# Single replacements in a minibinder against a barstar domain protein

The target was a barstar (barnase inhibitor) domain-containing protein from Eubacteriales, possibly represented by just one domain.

Target sequence: MKKTKEMIIDVADERYLYGFYELLIKQLELPNTTGRNLDGIDDFLEEPWEEDRVVRFINVSKTNDDIRNEIKDVIRMFEHVKEFQNRCGNKFTWTVEQ

Starting minibinder, 89 residues: SEENLSEAELVKRRVQLRRELIERIEKALVKLIKSGKSEEEAIKIAKEEAKEFVAKIPNPELREALEAIQERIVVAMAKGAYKRAEENQ

The site on the target combined an acidic stretch (helical D39, D42 and D43, then E46 and E47 in a loop with P48) and a helix bearing H80, F84, N86, R87 and C88. Binder helix 1 ran along the acidic stretch to target F84 and R87, while helix 3 lay against target P48 and N86 to C88.

All structures and binding effects described here came from computation, not from experiment. Each design made one replacement in the parent sequence, meaning the best sequence found up to that point.

## 1. Design R18→K

Replacing R18 in binder helix 1 with lysine raised computed binding. Lysine kept the salt bridge and backbone hydrogen bond to target D43, lost the hydrogen bond to the E46 backbone, and added a salt bridge to E47. Binder V15 also gained contact with target D42, and binder I73 with target F84. The smaller cation may have fitted better among the acidic side chains. K18 was carried forward.

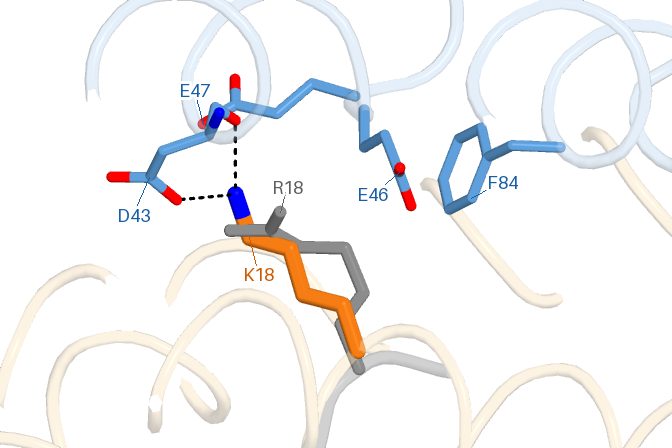
Binder R18→K with target D43, E46, E47 and F84; the old side chain is gray, the new one orange and the target residues blue. In every panel, a dashed line is a polar contact in that particular model; the text goes by what most predictions agree on, which may be fewer bonds.

## 2. Design K18→F

With K18→F, computed binding went down sharply. No reliable placement of the binder emerged, so the new contacts were unknown. Phenylalanine could not have reproduced the salt bridges to target D43 and E47, a likely reason for the loss.

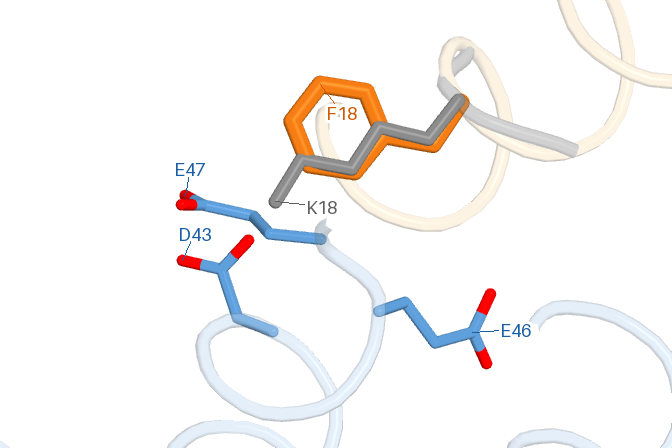
Binder K18→F, laid onto the parent's pose, with target D43, E46 and E47.

## 3. Design V15→N

The helix 1 replacement V15→N was predicted to be damaging. Valine had rested against target D42 and D43; asparagine kept the D43 contact and hydrogen-bonded to the D39 backbone. Binder K18 lost its salt bridge to target E47, and binder I73 its contact with target F84. The new polar bond apparently did not make up for these losses.

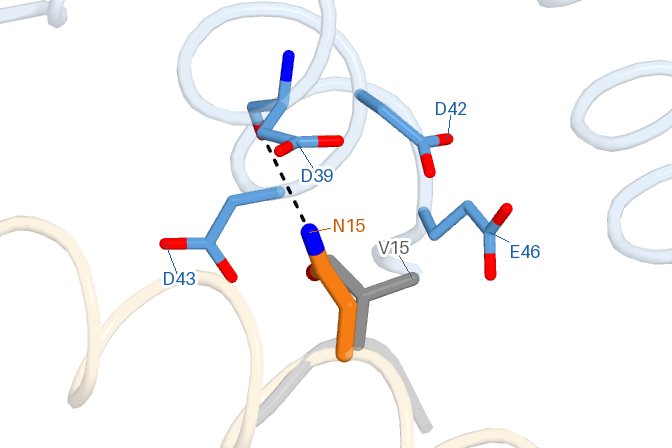
Binder V15→N with target D39, D42, D43 and E46.

## 4. Design A76→V

Computed binding fell with A76→V in helix 3. Both residues sat against target P48 and C88. Binder R72 gained a hydrogen bond to the target P48 backbone, but binder I73 came away from target F84. The branched side chain may have shifted the helix at a point of close approach.

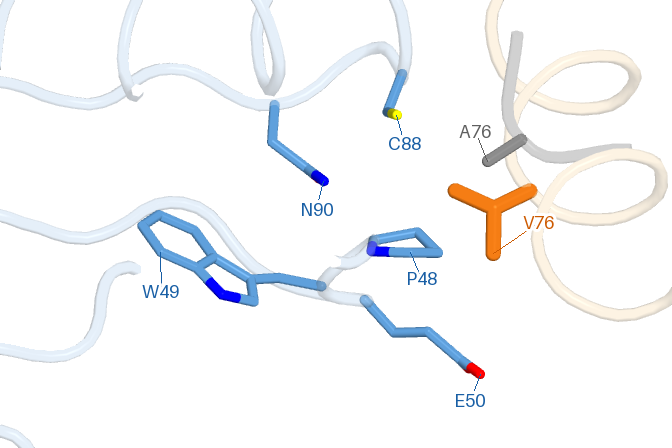
Binder A76→V with target P48, W49, E50, C88 and N90.

## 5. Design M77→W

M77→W, also in helix 3, was predicted to be severely damaging. Methionine had lain against target R87 and C88, whereas the variant could not be positioned with confidence. A large, rigid indole probably did not fit where a flexible chain had.

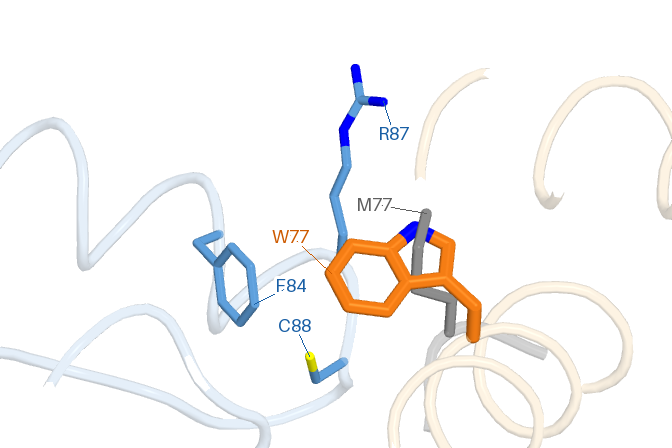
Binder M77→W with target F84, R87 and C88.

## 6. Design I22→W

In helix 1, I22→W left computed binding about level. Isoleucine had touched target F84; tryptophan also reached E83 and R87 and hydrogen-bonded to E46. Binder R84 gained a hydrogen bond to the target R87 backbone. The broader contact brought no net benefit, and the parent sequence was retained.

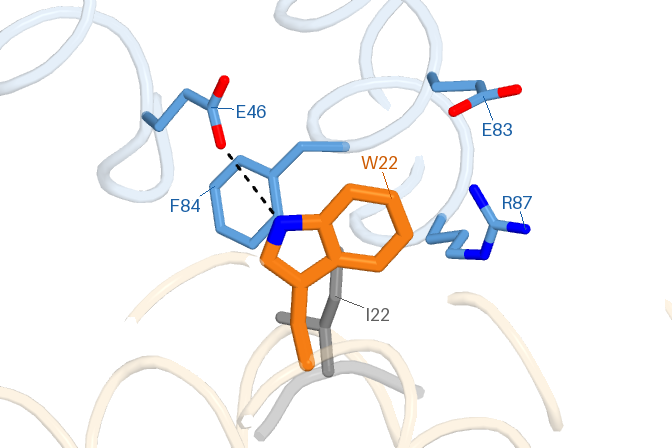
Binder I22→W with target E46, E83, F84 and R87.

## 7. Design R19→K

A large drop in computed binding followed R19→K in helix 1. Arginine had formed salt bridges with target D42 and E46 while leaning on H80. Lysine only grazed E46, and binder V15 lost contact with target D42. Positive charge alone thus seemed insufficient: the reach and broad guanidinium group of arginine were probably needed to span these carboxylates.

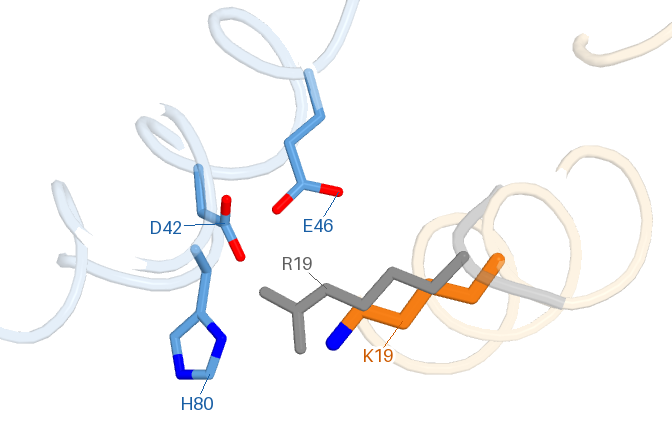
Binder R19→K with target D42, E46 and H80.

## 8. Design V11→K

The replacement V11→K in helix 1 was predicted to be strongly damaging. Valine had fitted against target D39 and D43, but lysine made only marginal contact with G35, G40 and D43. Despite the acidic surroundings it formed no salt bridge, suggesting that compact packing mattered more here than added charge.

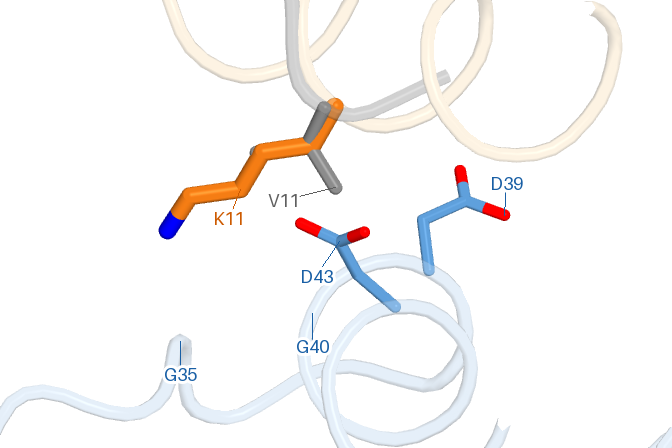
Binder V11→K with target G35, D39, G40 and D43.

## 9. Design I22→A

With I22→A, computed binding went up substantially. Alanine still touched target F84, and binder R72 gained a hydrogen bond to the target P48 backbone. A methyl group may have let the binder settle more favorably, although the contacts did not fully explain so large a gain. Nor was the effect proportional to size, since tryptophan had matched isoleucine. A22 joined K18 in the parent sequence.

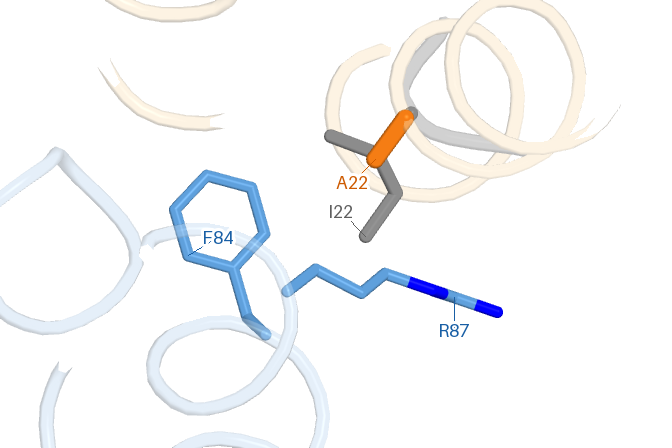
Binder I22→A with target F84 and R87.

## 10. Design I69→Q

Introducing I69→Q in helix 3 lowered computed binding. Isoleucine had rested on target E47, while glutamine scarcely met E46 and E47. Binder K18 and R72 both lost their salt bridges to target E47, and R72 also lost its packing against target P48. The nonpolar side chain may have helped hold E47 within reach of its partners.

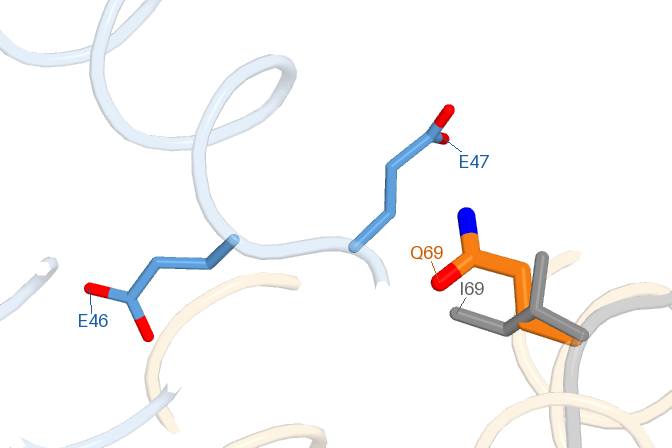
Binder I69→Q with target E46 and E47.

## 11. Design R72→K

R72→K in helix 3 was predicted to be tolerated, with no clear gain. Lysine stayed against target P48 but lacked arginine's hydrogen bond to that backbone and its salt bridge to E47. Binder K18 gained packing against target E47, perhaps in compensation. The parent sequence kept R72.

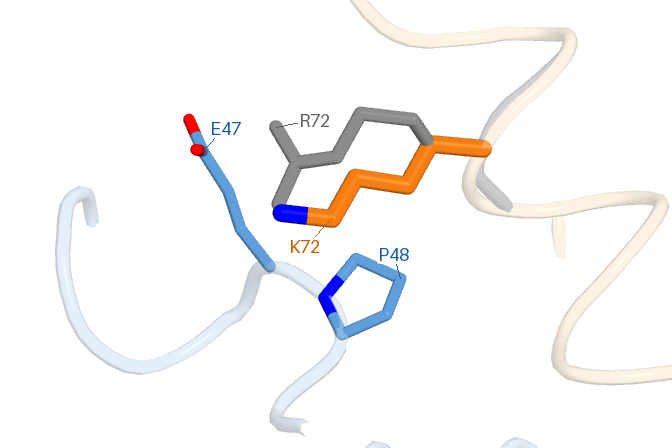
Binder R72→K with target E47 and P48.

## 12. Design A22→R

Computed binding dropped steeply with A22→R. Where alanine had touched only target F84, arginine also lay against E83 and R87 and formed a salt bridge with E83. Binder R72, however, lost its packing against target P48. Like isoleucine and tryptophan, arginine may have been too large to allow the seating available with alanine.

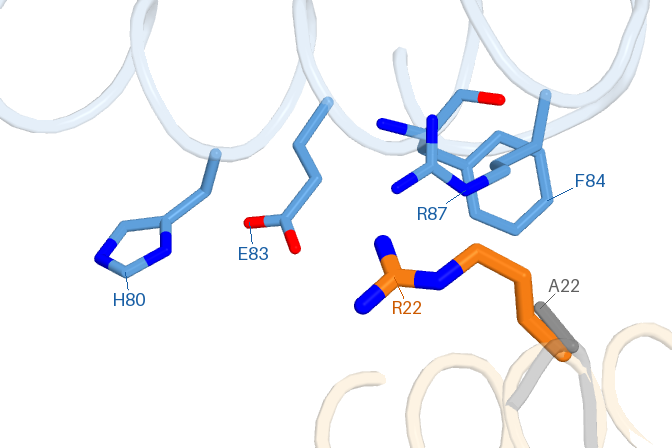
Binder A22→R with target H80, E83, F84 and R87.

## 13. Design E23→D

The helix 1 replacement E23→D made little difference to computed binding. Glutamate had only brushed target R87 in the parent, whereas aspartate formed a salt bridge with it. Binder E26 meanwhile lost its packing against the same arginine, so the effects may have cancelled. D23 was not adopted.

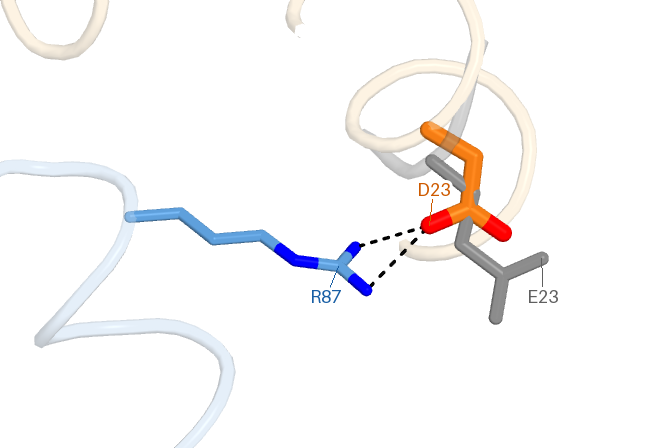
Binder E23→D with target R87.

## 14. Design R84→V

In helix 3, R84→V was predicted to be tolerated but offered no advantage. Arginine had hydrogen-bonded to the backbone of target N86, and valine made no persistent contact. That bond therefore appeared to contribute little. The parent sequence was unchanged.

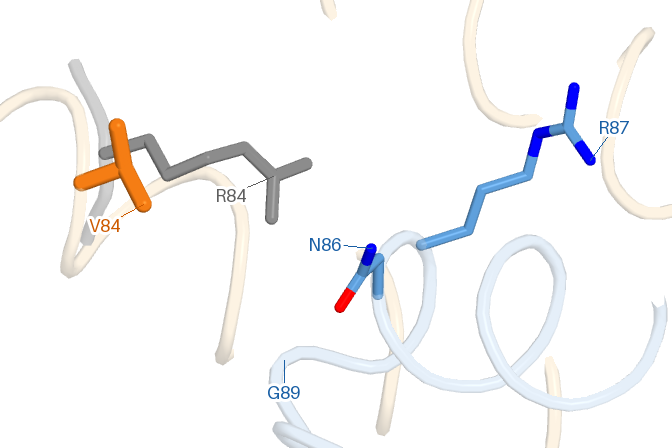
Binder R84→V with target N86, R87 and G89.

## 15. Design R84→E

Computed binding held steady with the charge reversal R84→E. The hydrogen bond to target N86 again disappeared and glutamate found no lasting partner, although binder E23 gained a salt bridge to target R87. This supported a peripheral role for binder position 84, and the replacement was not kept.

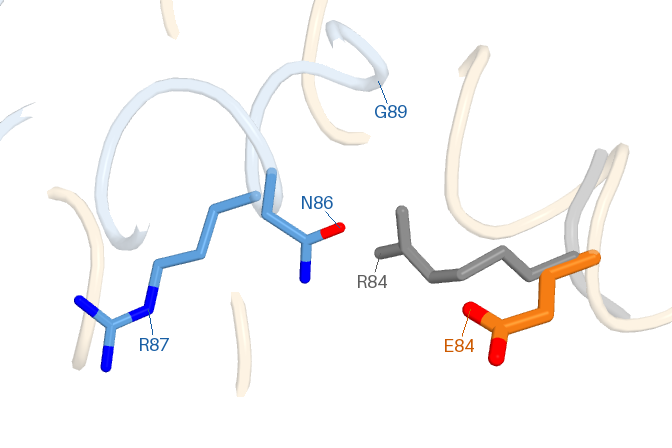
Binder R84→E with target N86, R87 and G89.

## 16. Design V15→I

V15→I was predicted to be advantageous. Isoleucine preserved valine's contacts with target D42 and D43 and extended to D39. Even acidic residues offer carbon atoms for packing, and the slightly longer nonpolar chain probably covered them more fully, in contrast to the polar asparagine. I15 entered the parent sequence.

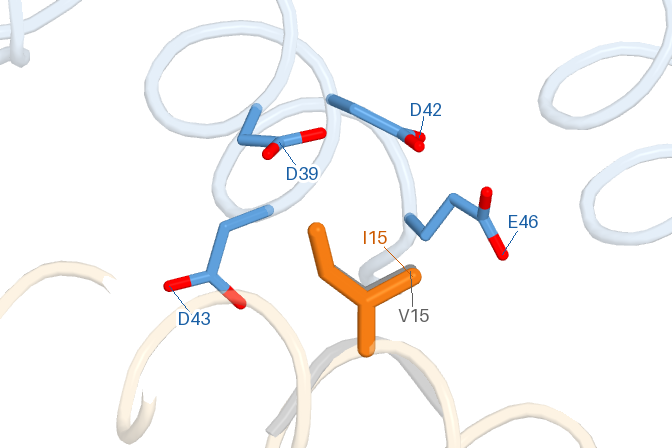
Binder V15→I with target D39, D42, D43 and E46.

## 17. Design R14→H

After R14→H in helix 1, computed binding was essentially unchanged. The salt bridge to target D43 gave way to a hydrogen bond and packing against the same residue, while binder K18 lost its salt bridge to target E47. Histidine seemed an adequate partner for D43, but the parent sequence retained R14.

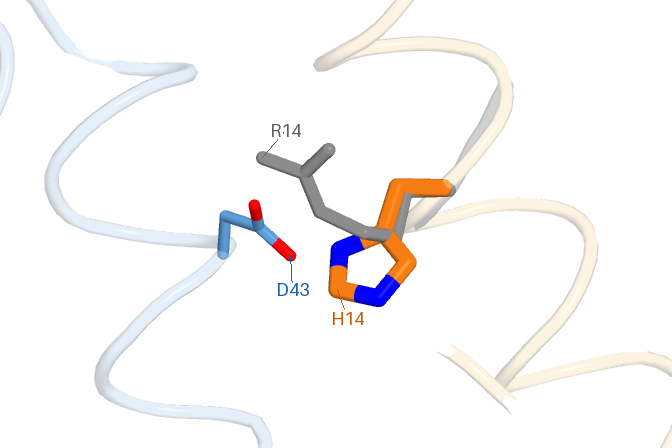
Binder R14→H with target D43.

## 18. Design I69→E

With I69→E, computed binding went down. Nonpolar contact with target E47 was exchanged for a close approach of like charges. Binder K18 lost its salt bridge to E47, and binder R72 lost both its packing and its backbone hydrogen bond at target P48. Repulsion probably contributed, but because neutral glutamine was also predicted to be damaging, loss of the isoleucine packing was the likely shared cause.

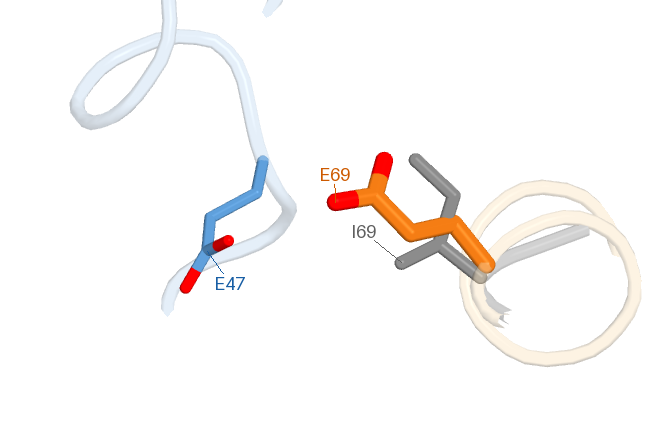
Binder I69→E with target E47.

## Final sequence and target preferences

The best design was design 16, which combined R18→K, I22→A and V15→I. Its computed binding was far above that of the starting minibinder, and its interface was predicted with confidence.

Final sequence: SEENLSEAELVKRRIQLKRELAERIEKALVKLIKSGKSEEEAIKIAKEEAKEFVAKIPNPELREALEAIQERIVVAMAKGAYKRAEENQ

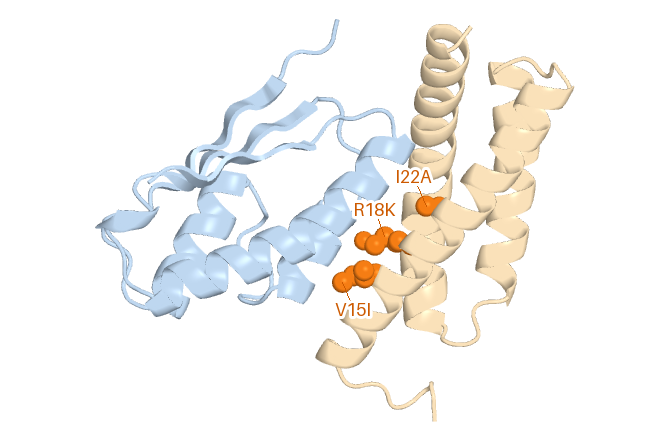
The final complex, with the target pale blue, the binder pale orange and side chains that differ from the start as orange spheres.

Along binder helix 1, the predictions favored specific cations beside compact nonpolar residues. Lysine at 18 paired with target D43 and E47, and arginine at 19 with target D42 and E46; at each position the other cation did less well. Valine at 11 and isoleucine at 15 covered the target's acidic helix, while alanine was the best residue tried at 22, opposite target F84. Binder K12 and E26 formed salt bridges with target D39 and R87, respectively, but were never varied.

On helix 3, the predictions favored nonpolar side chains of fitting size: isoleucine at 69 against target E47, alanine at 76 against target P48 and C88, and methionine at 77 against target R87 and C88. Binder I73, also unvaried, lay against target P48 and F84. Across both helices, binder positions 14, 23, 72 and 84 accepted the alternatives tried.

The predictions argued against lysine at binder position 11, an aromatic ring at 18, polar residues at 15 or 69, and added bulk at 22, 76 or 77. Acidic as the site was, they favored close fit and well-placed charge over simply adding positive residues or contacts.